The binder, an antibody Fv, covered a surface of helices and loops on a YqcC-like domain-containing protein from Gammaproteobacteria. This surface combined aromatic, methionine and proline side chains with polar and charged ones. None of the designs was made or assayed; all structures and outcomes were computed.

Target sequence: MSTKHQQLPLLLNALTTALRASNLWQIEQPSTSALASRQPFCIDTLSFAQWLQFIFIEKMQEMLKKNLALPTQISLCPMAEEAFKEKGNTAAELINVIADIDELLSGKREQHLYVR

Starting design: VH: QVQLVQSGAEVKKPGASVKVSCKASGYTSTLSRVSWVRQAPGQGIEWMGWIRPYSGNTNYAQKVQGRVTMTTDRSTSTAYMDLRSLRSDDTAVYYCARPGSKHEGGPFPGFGMGVWGQGTTVTVSS VL: DVVMTQSPLSLPVTLGQPASISCRSSQSLEIWVGITGLNWFQQRPGQSPRRLIYKASDRDSGVPDRFSGSGSGTDFTLKISRVEAEDVGFYYCMQTGEDPYTFGGGTKVEIK

Modelled complex:
Amino acid sequence: MSTKHQQLPLLLNALTTALRASNLWQIEQPSTSALASRQPFCIDTLSFAQWLQFIFIEKMQEMLKKNLALPTQISLCPMAEEAFKEKGNTAAELINVIADIDELLSGKREQHLYVR
Amino acid sequence: QVQLVQSGAEVKKPGASVKVSCKASGYTSTLSRVSWVRQAPGQGIEWMGWIRPYSGNTNYAQKVQGRVTMTTDRSTSTAYMDLRSLRSDDTAVYYCARPGSKHEGGPFPGFGMGVWGQGTTVTVSS
Amino acid sequence: DVVMTQSPLSLPVTLGQPASISCRSSQSLEIWVGITGLNWFQQRPGQSPRRLIYKASDRDSGVPDRFSGSGSGTDFTLKISRVEAEDVGFYYCMQTGEDPYTFGGGTKVEIK
């Protein structure tokens, strides 16, 4: 069992908590057509926060449950910093958790804002 | 729609440096990687590295590590590739590549090579 | 580094006939569920490369529907259903599953 498989559940829980604390967690699921978009990351139909909640967290949890190999080429933080720039310090913990996920999965941390 | 215009052809002697520019017109995202590749005459395509303008982070191919510096100027939407200590086997056409739209930028690599510059021929000869 | 093997290296074709180019990677190119880091590029004589296909099978904007990509894992194919004179040139597969990005050796398509 890899370090990634042991630590990622903790970071996904932290991500959920940070999304809620930043008022970015929504109760209503986006439409089926929005979730089925062919554009990269559903960028034409979902906000980045919606993508994290309804696509990323769900798929990562599924991969953990099935003990599948986790992605190693990922960089969420630059997109998060752009998507949440208007939130200011309210998004600081969210940005740091996303950077922690990047570092765990890819070994790299491309964080510019709110560096701890 | 993004278009990439590179600087003109260069003829250099061994031991010199060359700095190739790549200016984007249209809109671009600082979050997307700018990739650099080269193609020697009659040869295939070789990846040289990428830079992310937002952070300045880079990753260079081992073959050119130590001799290459990639930078950006965000105010002019221009990326630069500086290759030092030139040798005859650096003779190639050098290309930059970026995403074609802001929607192509994402957390996964490979979406960032949708639009290519016209190429810059660098000839290294004595 | 991921090795990309293209075949054939040279592909003489008759106008109007199908053409097929194969690309094999030394490891799986699945980056994420539904995301395969395999791209196809066309380079016409004297021109810059142009992306035709990304995610193994998604046609880029403005690319004619006679071009199609298929495959998964380690084996990939680019097909041209009916070759036209403008399709002459080199074709490259490229993987983006990990750094460094690596290209296949190229396939020269020419009219016989």

Residues were numbered sequentially along each chain, not by an antibody scheme. Each mutant was compared with the parent, the best design up to that point.

## Mutant 1

P to G at heavy-chain position 107 greatly worsened predicted affinity. The proline, in CDR-H3, had nestled among target F41, W51, L76 and M79, while its backbone hydrogen-bonded to that of target S75. The mutant gave no reliable binding pose. Glycine probably sacrificed both the nonpolar contact and the ring's restraint on the loop.

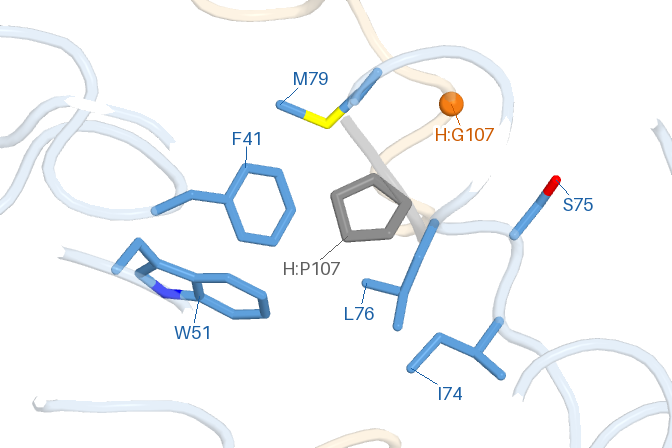
Heavy-chain P to G at 107, overlaid on the parent's pose near target F41, W51, L76 and M79, with the old side chain gray, the new one orange and target residues blue. Here and below, any dashes link polar atoms that lie close in one sampled model; the text goes by what most predictions agree on, which may be fewer bonds.

## Mutant 2

With P to F at heavy-chain position 107, the target was predicted to find a far looser partner. The model could not place this mutant with confidence. Phenylalanine was amply hydrophobic, so the site seemed to depend on proline's compact shape or backbone geometry.

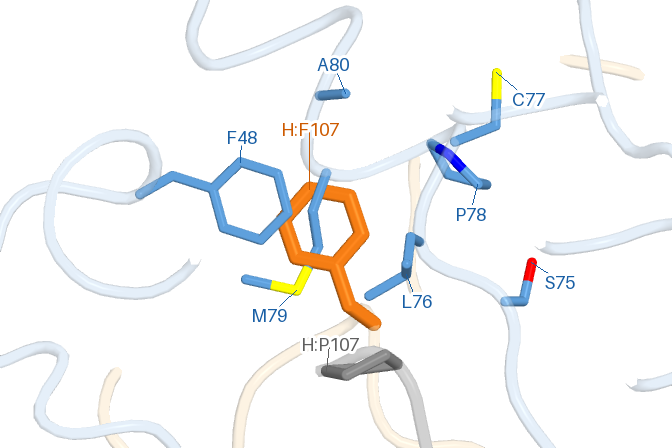
Heavy-chain P to F at 107, overlaid on the parent's pose near target L76, P78 and M79.

## Mutant 3

Set against the parent, F to D at heavy-chain position 111 was far inferior in modelled binding. The phenylalanine had rested against target P40 and F41, and no dependable pose remained. A carboxylate beside these nonpolar rings would probably lose water without gaining a partner.

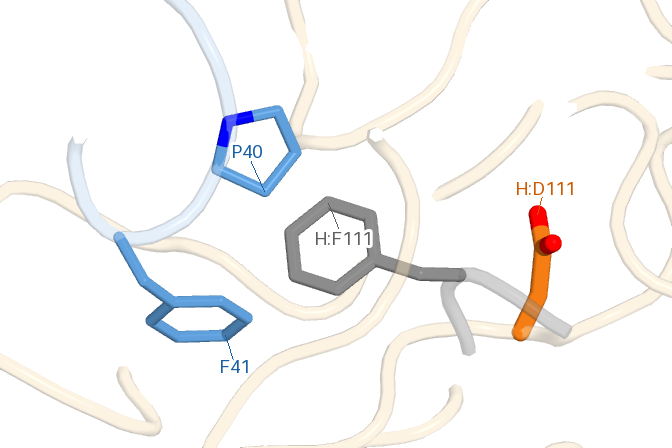
Heavy-chain F to D at 111, overlaid on the parent's pose near target P40 and F41.

## Mutant 4

With R to E at heavy-chain position 52 and F to S at heavy-chain position 108, the predicted grip loosened sharply. The arginine had touched target P78 and formed a salt bridge with target E110; the phenylalanine had met target F41 and I74. No credible pose emerged. Charge repulsion, lost hydrophobic contact or both could have been responsible.

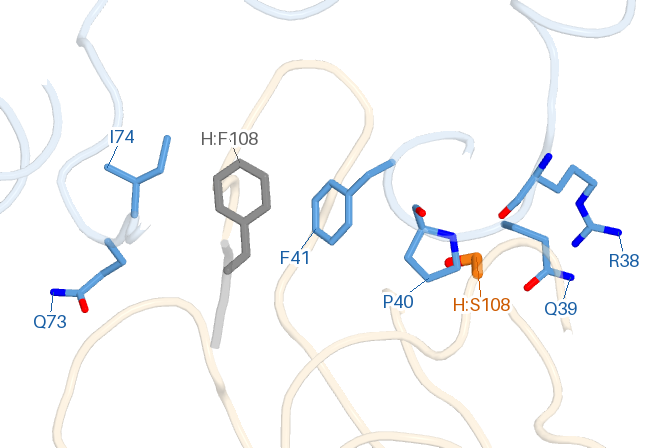
Heavy-chain F to S at 108, overlaid on the parent's pose near target F41 and I74.

## Mutant 5

L to E at heavy-chain position 31 left predicted affinity about the same. The leucine had contacted target P78 and E82, whereas glutamate kept only P78, perhaps avoiding the like charge. Heavy-chain R33 gained a salt bridge to target E110, possibly offsetting hydrogen bonds lost by heavy-chain Y54 and N57.

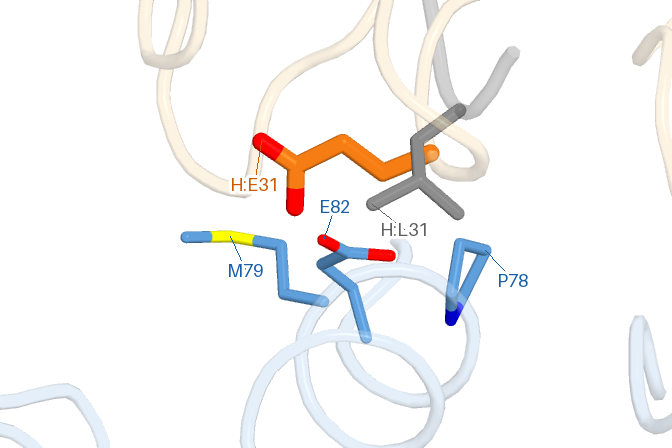
Heavy-chain L to E at 31, with target P78, M79 and E82.

## Mutant 6

Engineering W to K at light-chain position 32 was expected to make a much looser partner. The tryptophan had spread across target F56, K59, M60 and P71, and the mutant's pose was uncertain. Lysine lacked the broad ring suited to this patch and may also have been repelled by K59.

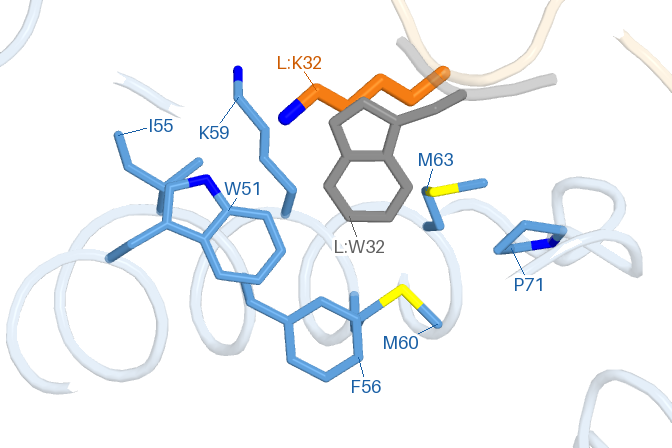
Light-chain W to K at 32, overlaid on the parent's pose near target F56, K59, M60 and P71.

## Mutant 7

P to L at heavy-chain position 107 gave computed binding far inferior to the parent's. Again, no trustworthy pose was found. Since glycine, phenylalanine and leucine all fared alike, the likeliest explanation was that proline's ring both fitted the site and positioned the backbone for target S75.

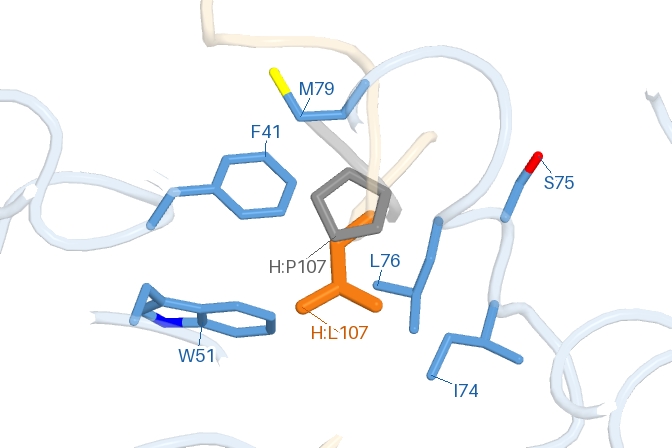
Heavy-chain P to L at 107, with target F41, W51, S75, L76 and M79.

## Mutant 8

The modelled grip loosened with L to A at heavy-chain position 31 and R to K at heavy-chain position 52. Alanine only grazed target P78 and M79, while lysine kept the salt bridge to target E110 but lost P78. Heavy-chain F111 also parted from target F41. Thinner coverage of P78 may have mattered, although neither mutation was isolated.

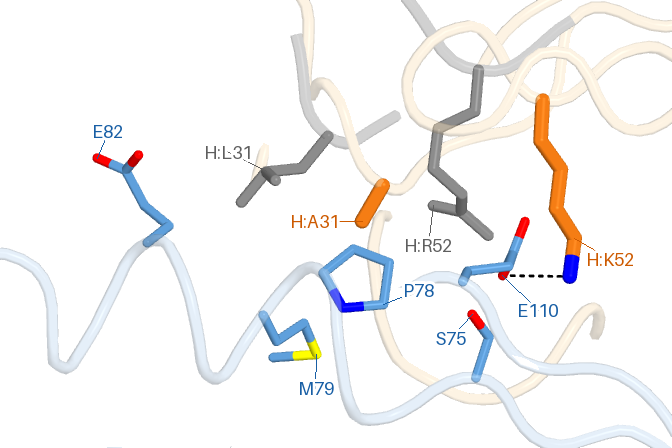
Heavy-chain L to A at 31 and R to K at 52, with target P78, M79 and E110.

## Mutant 9

F to L at heavy-chain position 111 roughly maintained predicted affinity. Leucine made no lasting target contact, giving up P40 and F41, while other contacts shifted much as in mutant 5. The aromatic ring thus appeared dispensable, suggesting that aspartate's penalty had come from its charge or polarity.

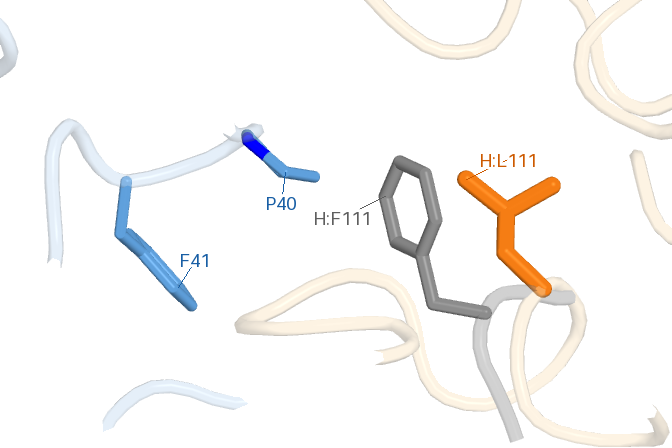
Heavy-chain F to L at 111, with target P40 and F41.

## Mutant 10

With D to E at light-chain position 99, the binder was predicted to be an essentially unchanged partner. Aspartate had brushed target Q73; the longer glutamate reached target K108 to form a salt bridge. Any benefit may have been cancelled by losses elsewhere, including the contact between heavy-chain P107 and target L76.

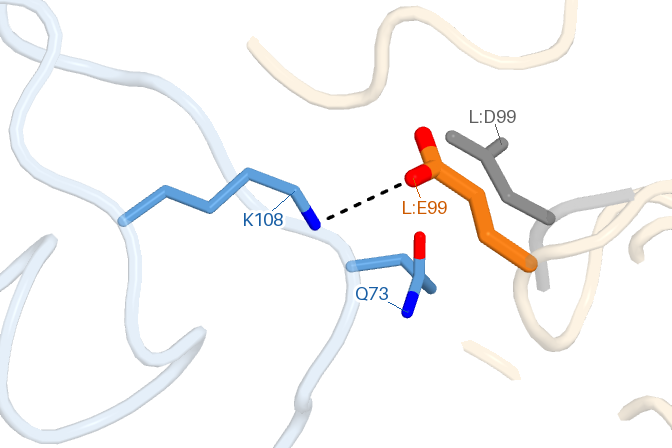
Light-chain D to E at 99, with target Q73 and K108.

## Mutant 11

Y to N at heavy-chain position 54, together with G to S at heavy-chain position 105, gave superior predicted binding. The tyrosine had hydrogen-bonded to target E81 and leaned on target H112, whereas asparagine only skimmed target P78 and H112. Serine, like glycine, hardly reached target M79. Light-chain W32 gained contact with target W51, but heavy-chain N57 lost its hydrogen bond to target E110. These contacts did not clearly explain the gain, and neither mutation could be credited alone. Both were carried forward in the new parent.

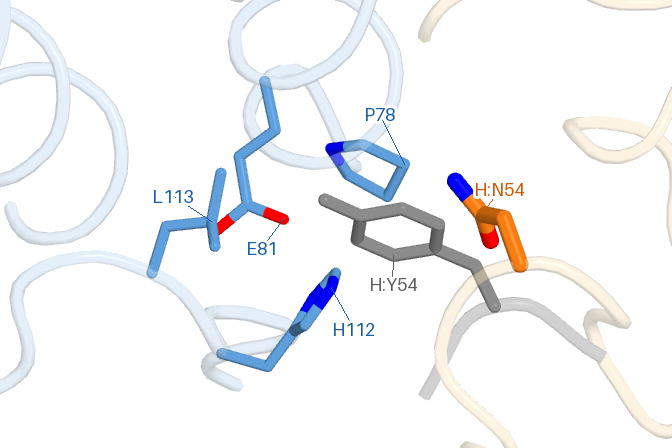
Heavy-chain Y to N at 54, with target P78, E81 and H112.

## Mutant 12

With S to R at heavy-chain position 105 and F to K at heavy-chain position 108, the computed grip became far looser. The serine had made little contact, but the phenylalanine had lain against target F41, W51, P71 and I74. No pose could be assigned confidently. Lysine probably suited that hydrophobic site poorly, though the arginine may have contributed.

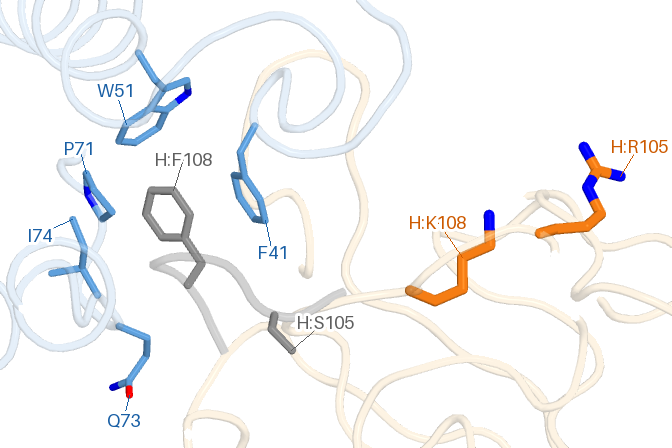
Heavy-chain S to R at 105 and F to K at 108, overlaid on the parent's pose near target F41, W51, P71 and I74.

## Mutant 13

K to L at heavy-chain position 102 worsened predicted affinity. Lysine had only brushed target I43, whereas leucine settled against target P78, M79 and E82. Heavy-chain L31 lost its hold on P78 and M79, suggesting that the new leucine displaced a neighbor from surface already covered.

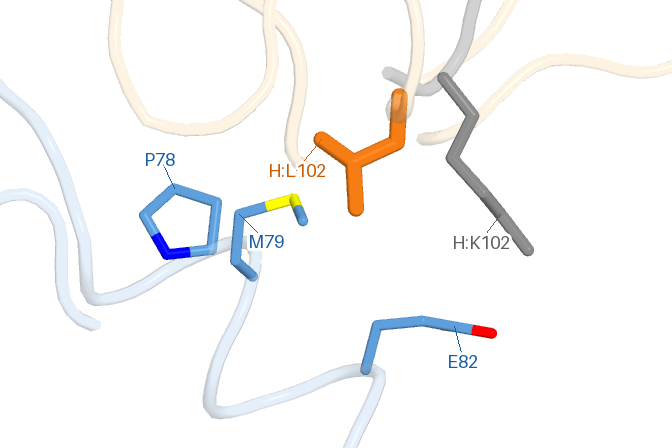
Heavy-chain K to L at 102, with the parent overlaid on the mutant's pose near target P78, M79 and E82.

## Mutant 14

Introducing W to H at heavy-chain position 50 and F to M at heavy-chain position 111 was expected to leave the binder about as tight a partner. Histidine lost tryptophan's marginal contact with target E110. Methionine preserved the contacts with target P40 and F41, consistent with a tolerance for nonpolar side chains there.

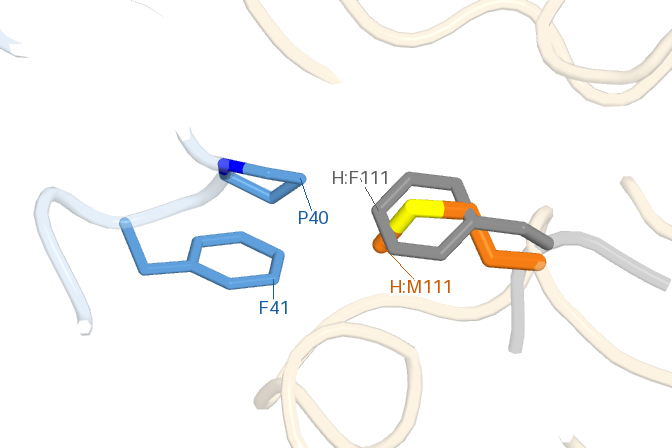
Heavy-chain F to M at 111, with target P40 and F41.

## Mutant 15

The mutant with L to I at heavy-chain position 31 and I to Y at light-chain position 35 was nearly indistinguishable from the parent in modelled binding. The new isoleucine kept target P78 and M79 but lost E82. Tyrosine retained target F41, hydrogen-bonded to its backbone and added P40. Losses elsewhere, including the salt bridge from light-chain D99 to target K108, may have balanced these gains.

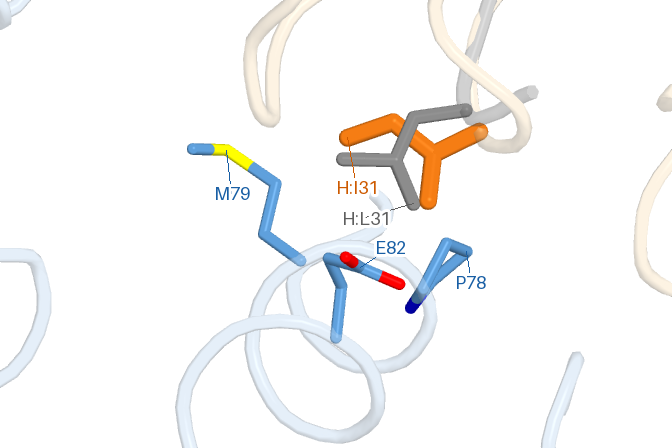
Heavy-chain L to I at 31, with target P78, M79 and E82.

## Mutant 16

The predicted grip tightened with G to A at heavy-chain position 112. Neither residue touched the target consistently, so contacts offered no explanation. Alanine restricts the backbone more than glycine and may have steadied CDR-H3. This mutant became the parent.

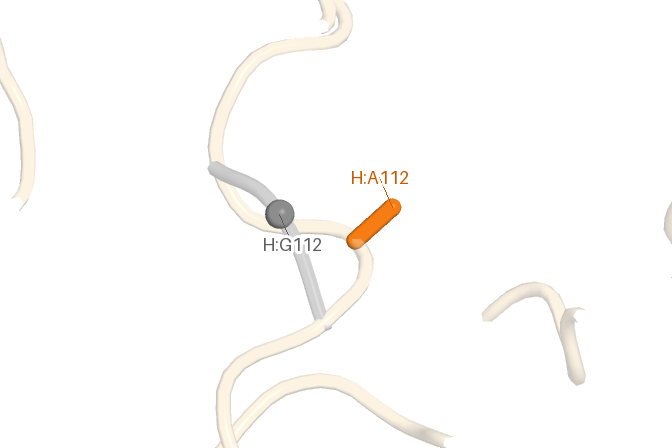
Heavy-chain G to A at 112, with no target residue near enough to draw.

## Mutant 17

S to G at heavy-chain position 55 improved predicted affinity. Serine had scarcely met target H112, whereas glycine hydrogen-bonded to it through the backbone. Glycine's flexibility plausibly let CDR-H2 turn toward the histidine. The mutation was retained.

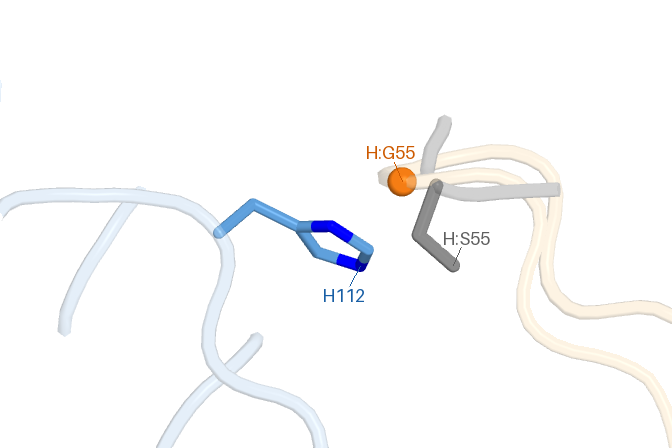
Heavy-chain S to G at 55, with target H112.

## Final design and target preferences

Mutant 17 was the best design overall, with a confidently modelled interface and far better predicted binding than the start. It carried four heavy-chain mutations: Y to N at 54, S to G at 55, G to S at 105 and G to A at 112.

Final design: VH: QVQLVQSGAEVKKPGASVKVSCKASGYTSTLSRVSWVRQAPGQGIEWMGWIRPNGGNTNYAQKVQGRVTMTTDRSTSTAYMDLRSLRSDDTAVYYCARPGSKHESGPFPGFAMGVWGQGTTVTVSS VL: DVVMTQSPLSLPVTLGQPASISCRSSQSLEIWVGITGLNWFQQRPGQSPRRLIYKASDRDSGVPDRFSGSGSGTDFTLKISRVEAEDVGFYYCMQTGEDPYTFGGGTKVEIK

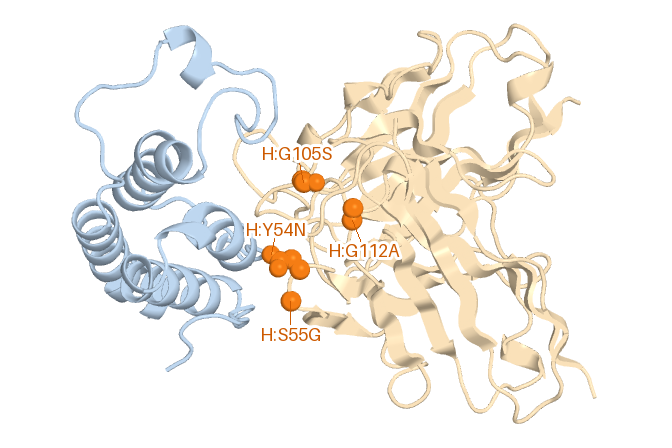
The final complex, with the target pale blue, the binder pale orange and side chains differing from the start as orange spheres.

The predictions favored a nonpolar core: heavy-chain P107 against target F41, W51, L76 and M79, and light-chain W32 over target F56, K59, M60, M63 and P71. They also supported keeping heavy-chain F108 near target I74 and heavy-chain R52 paired with target E110, although these were changed only in double mutants. Heavy-chain position 111 accepted phenylalanine, leucine or methionine, and heavy-chain position 31 accepted leucine, isoleucine or glutamate beside target P78.

Gains came with small heavy-chain residues outside the core: glycine at 55 facing target H112, alanine at 112, and asparagine at 54 combined with serine at 105. The predictions disfavored replacing the central proline, placing charges against the hydrophobic patches, and crowding surface that the binder already covered.